An aspartate stood out at the site, its charge set beside a helical patch of methionine, leucine and valine. The target was the PCI domain of COP9/Signalosome and eIF3 complex-shared subunit 1 from Caenorhabditis elegans, and its partner was a 72-residue minibinder. All structures and binding effects here were model predictions, and experiments might show otherwise.

Target sequence: QAAKVMTALLGTYTEKDAAAARDDAMECVRTAVVDPKSFSFDHLERLSAVKALKTSDPLMFTALELFISGTLKDYKEFVAKNPKFVTEHLKVDETILLKKIRLLTLMSLAEEKNEISLDELAKQLDILADETLEEFVIDAIQVNAISGKINEMARTLIVSSYQH

Starting binder: NSFSALSGFSPPFARSIRMYEHLESKAKEKGISIEEYLKRIISGGEFDPDIDWEELKKFPNLYRVVKKIAEQ

Co-folded model of the target and the binder:
Amino acid sequence: QAAKVMTALLGTYTEKDAAAARDDAMECVRTAVVDPKSFSFDHLERLSAVKALKTSDPLMFTALELFISGTLKDYKEFVAKNPKFVTEHLKVDETILLKKIRLLTLMSLAEEKNEISLDELAKQLDILADETLEEFVIDAIQVNAISGKINEMARTLIVSSYQH
Amino acid sequence: NSFSALSGFSPPFARSIRMYEHLESKAKEKGISIEEYLKRIISGGEFDPDIDWEELKKFPNLYRVVKKIAEQ
């Protein structure tokens, strides 16, 4: 799709001409980070044009890494250190990114454990351990971010090991 | 139009993306995949008057991408 062709176009740059792609690499990274439906873009940091951003635009490169392998805690620390970055450089409503990093955190927890208490999820996701959390988890299952179900009696999330 | 959605990209990069989306639209009209469409046009010698191949060749990065897809 559009994201795939953007990556392929950036992939035509080498280490020798990566600087010429700076603006387009920045926009590709920004687009991947802010897209609420994009969760798998670790391949971007292998591209020469994107690697060059580590030196030229270190905050954007940090934001990329944060959304590849970071958690909600990492996100909160980044925003505390860089309070205007989201609005001025990512150009997105923070509520969209907050939901995205919560989903990514949930996905990471689901890869680690077959069963997770709702109380632990509430703590890790900074969501009240009530119907608000359950709605978030149900939504994540409905959009296929994770595979599983809520065990209401045990107050746990049961993770399917066959997702992906 | 939807041109503002790509305003953060350089003009040649944005044009390349729009051209690829146009190719996808043409493939969809024919009921085939973009890969099959590109194979027919680039590898199979099929002509499509709606595609500006001379203009596409002026963007060597996009042409390289499209040719690789057609040859896989």

In the starting complex, a binder loop presented Phe9 and Ser10 to the target's Asp24. The binder's second helix lay across target Val5, Met6 and Leu9, while its fifth met Ala8, Leu9 and Thr12. Each mutant was made from, and compared with, the best design so far. Replaced residues always belonged to the binder.

The first mutant changed phenylalanine 13 to leucine. The ring, on the second helix, had rested against the target's Met6, Leu9, Leu10, Asp24 and Cys28. With this replacement, the binder was predicted to grip the target far worse, and no reliable complex emerged. Leucine is hydrophobic too, but probably lacked the broad, flat surface needed to span these residues.

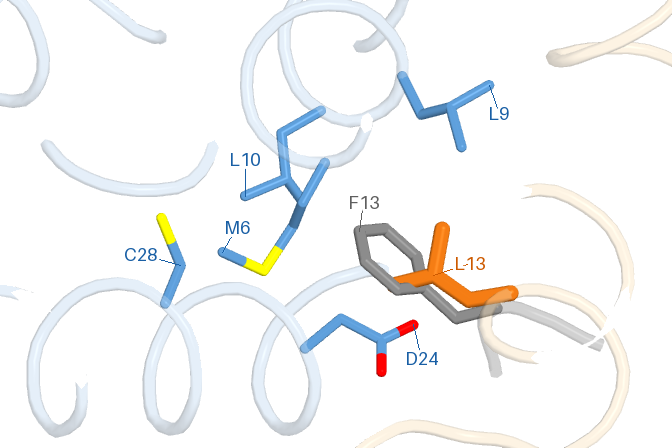
Phenylalanine 13 to leucine, with the old side chain in gray, the new one in orange, and target Met6, Leu9, Leu10, Asp24 and Cys28 in blue. The close-ups each come from a single predicted structure, whose polar contacts are dashed; the text counts only contacts that most of the models share.

The next mutant combined glutamate 24 to aspartate, asparagine 61 to glycine and arginine 64 to lysine. Glu24 had grazed the target's Gln1, while the other two met its Thr12 from the fifth helix. The predicted effect was much weaker binding, with no dependable placement. Glycine could have removed a contact and loosened the helix, though its share was not isolated.

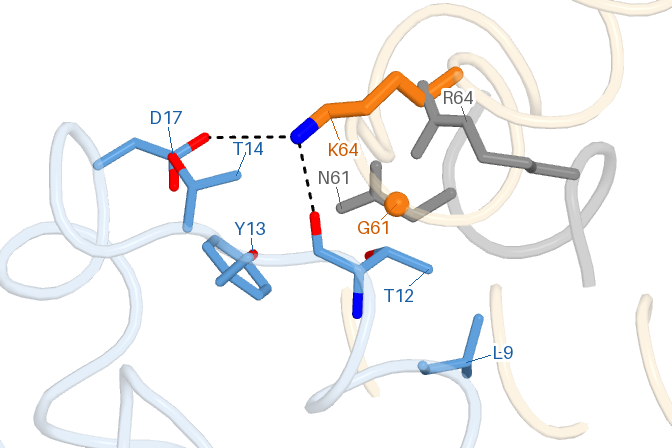
Asparagine 61 to glycine and arginine 64 to lysine, near target Leu9, Thr12 and Tyr13.

Phenylalanine 13 to leucine was then joined by alanine 5 to serine and alanine 70 to lysine. Of these positions, only Phe13 had held steady contact with the target. The predicted change in binding was a large decrease, and the complex was again uncertain. The two additions evidently did not compensate for the missing ring.

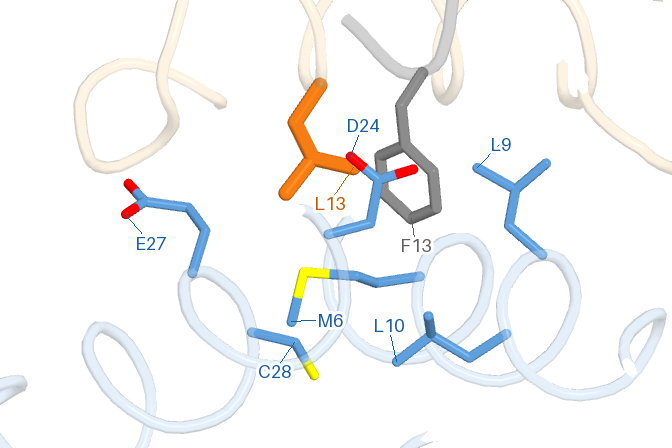
Phenylalanine 13 to leucine, among target Met6, Leu9, Leu10, Asp24 and Cys28.

Another mutant carried phenylalanine 9 to valine, tyrosine 20 to histidine and asparagine 61 to aspartate. Phe9 had covered the target's Met6, Asp24, Glu27 and Cys28, Tyr20 its Val5, and Asn61 its Thr12. These replacements were expected to weaken binding greatly. No credible arrangement was found, perhaps because shrinking two aromatic side chains sacrificed too much buried surface.

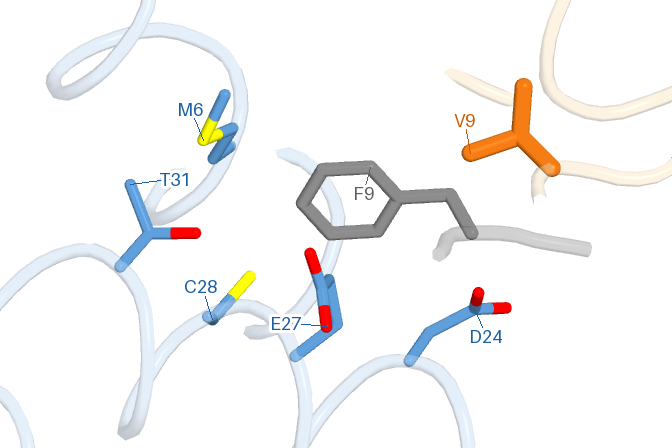
Phenylalanine 9 to valine, near target Met6, Asp24, Glu27 and Cys28.

Serine 16 to alanine altered a single second-helix residue that had leaned on the target's Leu9. Once it was applied, predicted binding went sharply down, and the binder had no secure position. The contacts did not explain so large a response to losing one hydroxyl group.

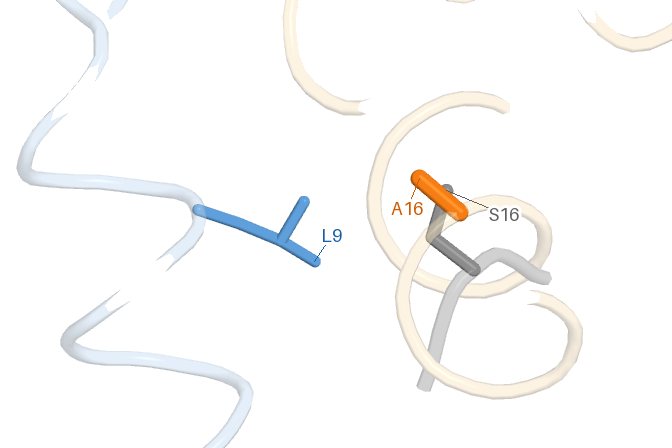
Serine 16 to alanine, beside target Leu9.

Arginine 64 to lysine was next tested alone, where the arginine had lain against the target's Thr12. The resulting binder was predicted to grip the target better, and it became the best design so far. Lysine kept both the positive charge and the Thr12 contact. Its slimmer tip may have fitted more easily, although the contacts revealed no clear cause.

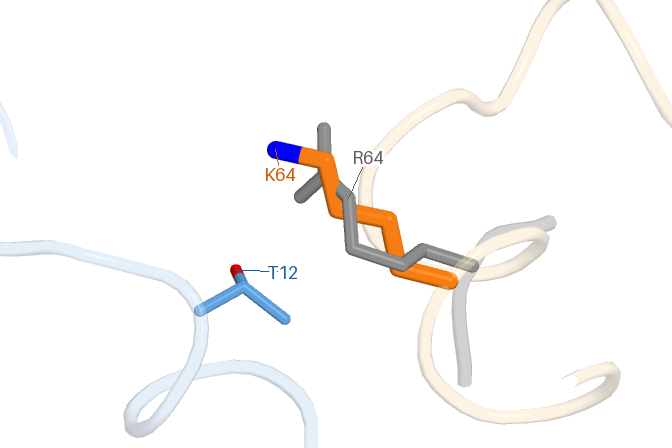
Arginine 64 to lysine, beside target Thr12.

On this background came serine 16 to isoleucine, isoleucine 41 to valine and asparagine 61 to glutamine. Ser16 had touched the target's Leu9 and Asn61 its Thr12, whereas Ile41, on the third helix, had no lasting target contact. Binding was predicted to become much weaker. Without a trustworthy complex, an interface effect could not be separated from a disturbance within the binder.

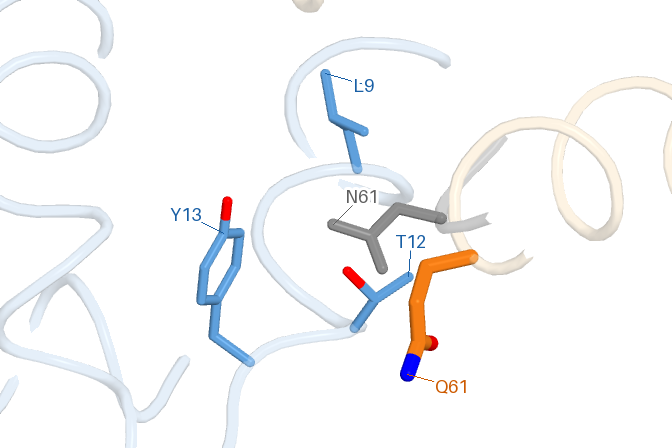
Asparagine 61 to glutamine, near target Leu9, Thr12 and Tyr13.

Phenylalanine 13 to lysine, serine 16 to threonine and leucine 62 to histidine together changed residues that had all touched the target's Leu9. The computed result was a steep decrease in binding, with no settled placement. Putting a charge and a polar ring against this leucine plausibly cost hydrophobic contact and made water harder to shed.

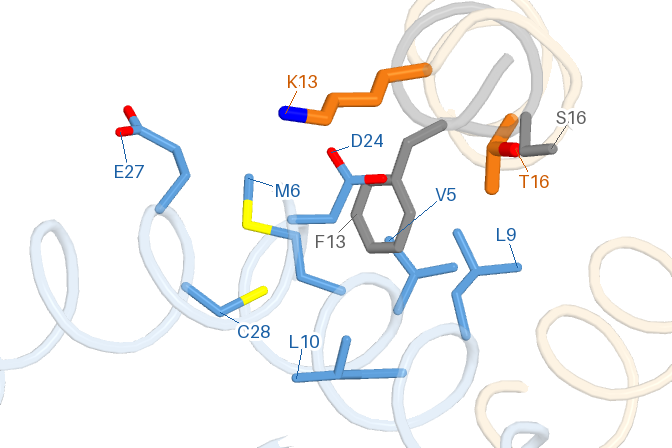
Phenylalanine 13 to lysine and serine 16 to threonine, near target Met6, Leu9, Leu10 and Asp24.

The following mutant made glycine 8 to isoleucine, phenylalanine 9 to leucine and lysine 64 to arginine. In the loop, Gly8 had brushed the target's Glu27 and Phe9 had covered Met6, Asp24, Glu27 and Cys28; Lys64 had met Thr12. These replacements were expected to weaken binding severely, and the binder could not be placed reliably. The loop had lost both a flexible glycine and a ring, and the return to arginine probably added to the cost.

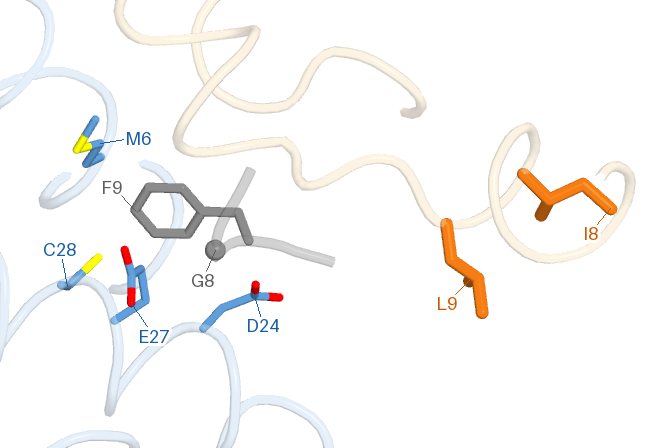
Phenylalanine 9 to leucine and glycine 8 to isoleucine, near target Met6, Asp24, Glu27 and Cys28.

Leucine 6 to valine, serine 10 to isoleucine and phenylalanine 13 to alanine came next. Leu6 had skimmed the target's Met6, Ser10 had hydrogen-bonded to Asp24, including through its backbone, and Phe13 had bridged Met6, Leu9, Leu10, Asp24 and Cys28. Predicted binding stayed roughly flat, and the mutant was not carried forward. The binder, however, sat differently, with none of the new residues steadily touching the target. The tie therefore did not show that Ser10 or Phe13 was dispensable in the original arrangement.

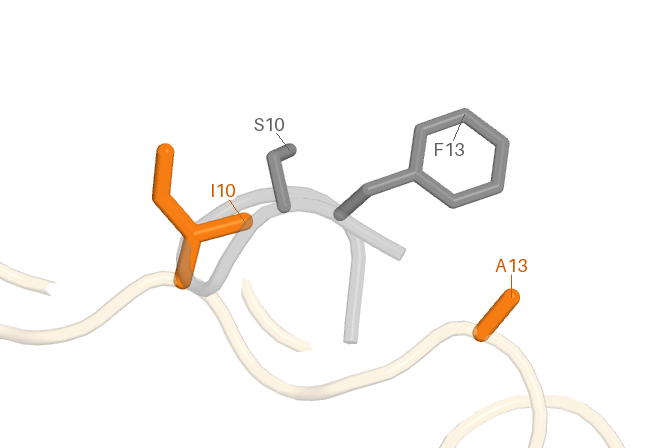
Phenylalanine 13 to alanine and serine 10 to isoleucine, with no target residue near enough to draw.

Isoleucine 42 to glutamate placed a charge on the third helix, at a position without persistent target contact. This binder was predicted to grip the target worse. Glu42 also stayed clear of the target, but binder Ile69 gained contact with target Ala8 while binder Leu62 left Leu9. The effect seemed indirect, perhaps a shift of the fifth helix.

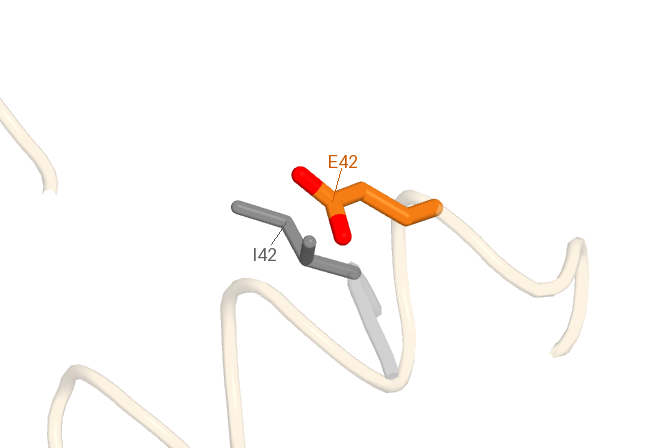
Isoleucine 42 to glutamate, with no target residue within drawing range.

Phenylalanine 9 to leucine was then paired with glutamate 24 to glycine and asparagine 61 to serine. Phe9 had lain over the target's Met6, Asp24, Glu27 and Cys28, Glu24 had just reached Gln1, and Asn61 had met Thr12. The modelled consequence was far weaker binding, with no convincing complex. Loss of the ring was again a suspect, but so was a glycine within the second helix.

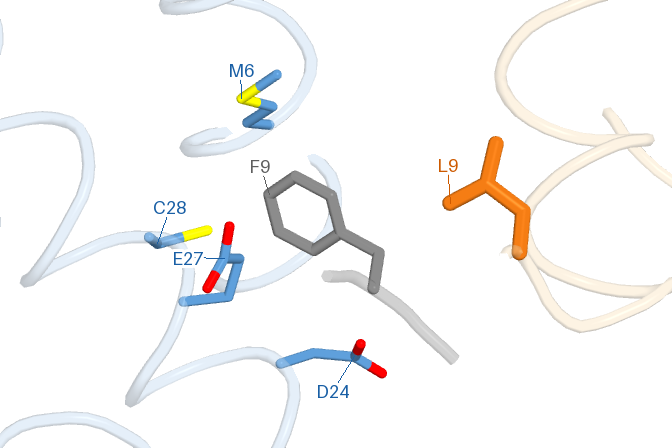
Phenylalanine 9 to leucine, against target Met6, Asp24, Glu27 and Cys28.

A further mutant combined phenylalanine 9 to alanine, serine 10 to isoleucine and valine 65 to phenylalanine. The loop pair had engaged the target's Asp24 by packing and hydrogen bonding, and Val65 had fitted against Ala8 and Leu9. The predicted change was a large decrease in binding, leaving the binder's position unresolved. The loop lost its ring and its hydroxyl, while the bulkier residue 65 may have crowded the target helix.

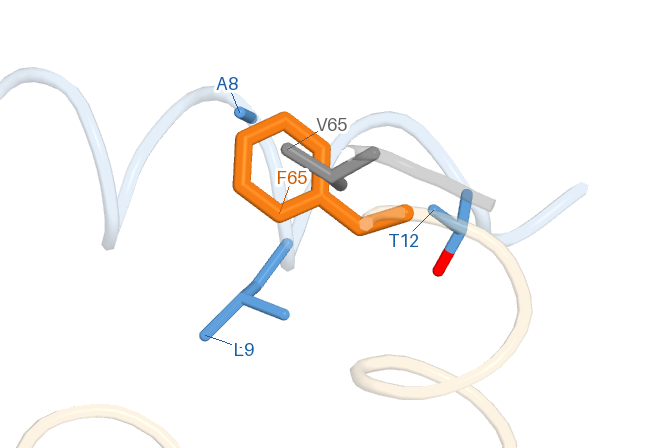
Valine 65 to phenylalanine, near target Ala8, Leu9 and Thr12.

Serine 16 to isoleucine and asparagine 61 to glutamine returned, now with glutamate 21 to leucine. Ser16 and Asn61 had met the target's Leu9 and Thr12, respectively, and Glu21 had made no regular contact. The combination was expected to strengthen binding, and it became the best design so far.

Ile16 offered a larger hydrophobic surface to Leu9, the longer Gln61 reached Leu9 and hydrogen-bonded to Thr12, and Leu21 lightly touched Gln1, Ala2 and Val5. Binder Lys68 gained target Ala8 and Gly11, and binder Ile69 gained Val5, although Leu62 lost Leu9. Since the same replacements at 16 and 61 had fared badly alongside Val41, the difference presumably lay in adding Leu21, keeping Ile41, or both.

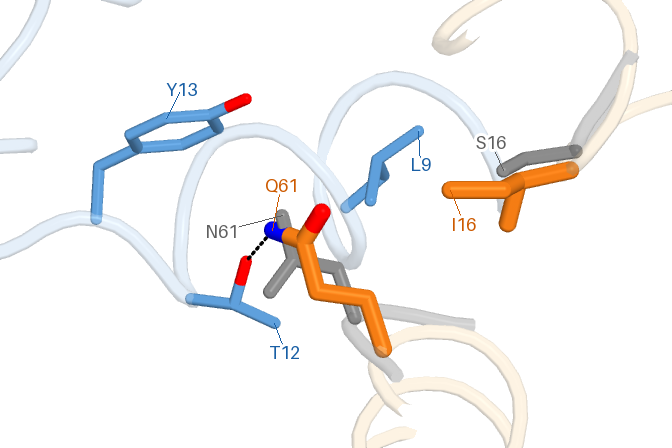
Asparagine 61 to glutamine and serine 16 to isoleucine, near target Leu9, Thr12 and Tyr13.

The next replacements were phenylalanine 13 to tryptophan, glutamate 24 to alanine and lysine 68 to glutamine. Phe13 still spanned the target's Met6, Leu9, Leu10, Asp24 and Cys28, Glu24 grazed Gln1, and Lys68 lay along Ala8 and Gly11. With these applied, predicted binding went down. Tryptophan kept the old ring's neighbors and added hydrogen bonds to target Tyr13 and Asp24, and binder Ile69 reached Lys4. Yet Ala24 lost touch with the target, Gln68 made only glancing contact, and binder Ile17 left Met6. Those losses may have outweighed the new bonds.

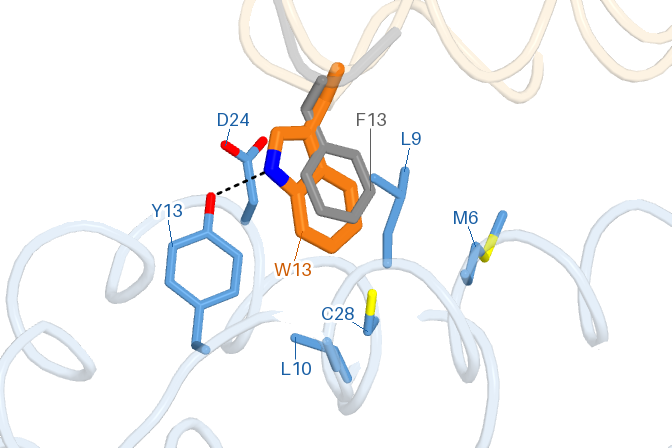
Phenylalanine 13 to tryptophan, among target Met6, Leu9, Leu10, Tyr13, Asp24 and Cys28.

Leucine 6 to proline, phenylalanine 13 to isoleucine and glutamine 61 to glutamate followed. Leu6 had brushed the target's Met6, Phe13 had occupied its usual place, and Gln61 had touched Leu9 and bonded to Thr12. The mutant was predicted to grip far worse and yielded no reliable structure of the complex. Proline could have disrupted the first helix, isoleucine lacked the ring's breadth, and glutamate brought a charge beside Leu9.

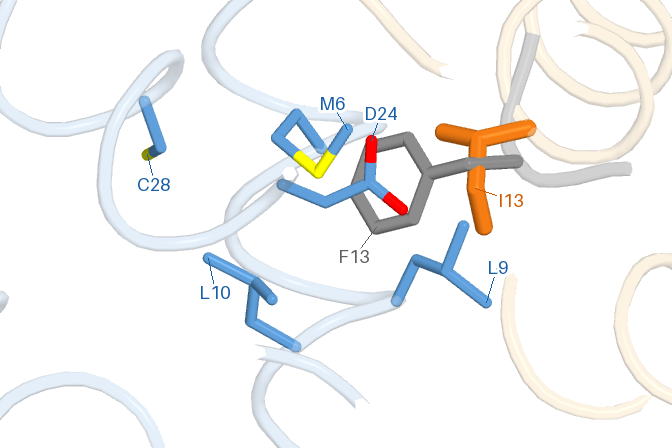
Phenylalanine 13 to isoleucine, among target Met6, Leu9, Leu10, Asp24 and Cys28.

Another mutant joined alanine 5 to asparagine, isoleucine 17 to valine and isoleucine 42 to glutamate. Only Ile17 had steadily touched the target, at Val5, Met6 and Leu9. The predicted effect was stronger binding, and this became the best design so far. Val17 retained Val5 and Met6 but gave up Leu9, while Asn5 and Glu42 remained outside the interface. Binder Leu6, Leu21 and Lys68 settled against target Met6, Ala2 and Thr12, respectively, as Phe13 lost Cys28. The smaller valine may have let the helices seat differently, but it was not tested alone. Glu42, unfavorable by itself earlier, was at least tolerated here.

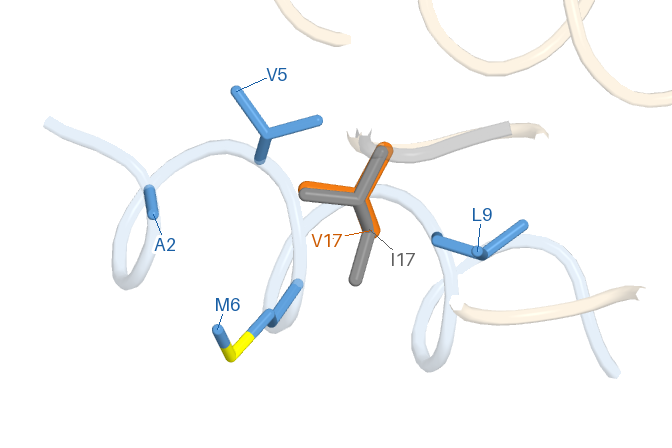
Isoleucine 17 to valine, near target Ala2, Val5, Met6 and Leu9.

Phenylalanine 13 to tyrosine was combined with valine 17 to proline and glutamate 24 to methionine. Phe13 had contacted the target's Met6, Leu9, Leu10 and Asp24, Val17 had met Val5 and Met6, and Glu24 by now hydrogen-bonded to Gln1. The computed change in binding was a large decrease, with no assured placement. Proline probably distorted the second helix, and methionine could not replace glutamate's polar bond, so tyrosine's own effect remained unknown.

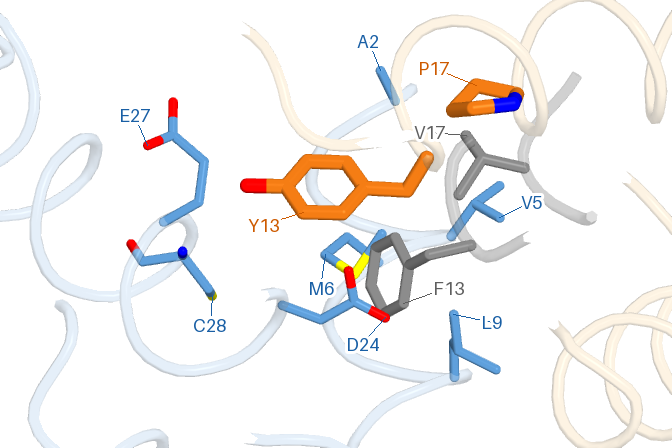
Phenylalanine 13 to tyrosine and valine 17 to proline, near target Val5, Met6, Leu9 and Asp24.

The best design overall thus differed from the start in carrying Asn5, Ile16, Val17, Leu21, Glu42, Gln61 and Lys64. It was predicted to bind far better than the starting binder, and its interface was modelled with confidence.

Final binder: NSFSNLSGFSPPFARIVRMYLHLESKAKEKGISIEEYLKRIESGGEFDPDIDWEELKKFPQLYKVVKKIAEQ

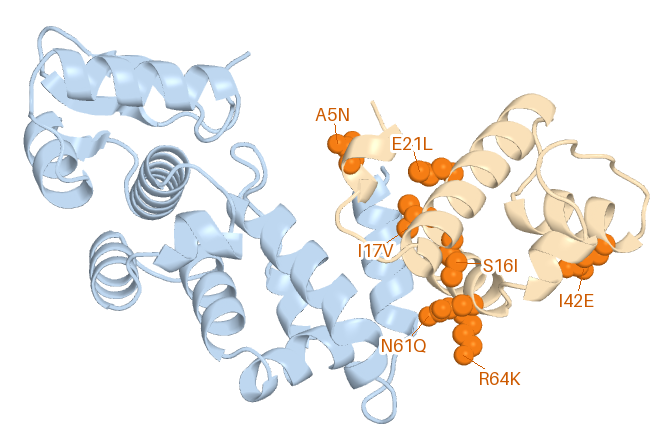
The whole final complex, with the target in pale blue, the binder in pale orange and the side chains that differ from the start as orange spheres.

For this target, the predictions favored hydrophobic cover over Val5, Met6 and Leu9, edged with hydrogen bonds. Binder Phe13 lay at the center, and Phe9 reached from Met6 to the target's Asp24, Glu27 and Cys28, though position 9 was never varied alone. Aliphatic side chains at 6, 16, 17, 21, 65 and 69, together with Tyr20, completed the cover. At the rim, the favored design bonded Ser10 to target Asp24, Glu24 to target Gln1, and Gln61 to target Thr12 and Tyr13, with lysines at 64 and 68 resting against Thr12.

The predictions disfavored leucine at 13, alanine at 16 and arginine at 64, each on the evidence of a single-replacement comparison. Less directly, they argued against shrinking Phe9, placing charged residues against the target's Leu9, and introducing proline or glycine into the contacting helices. Some replacements fared differently with different partners, so each was best judged within the whole design.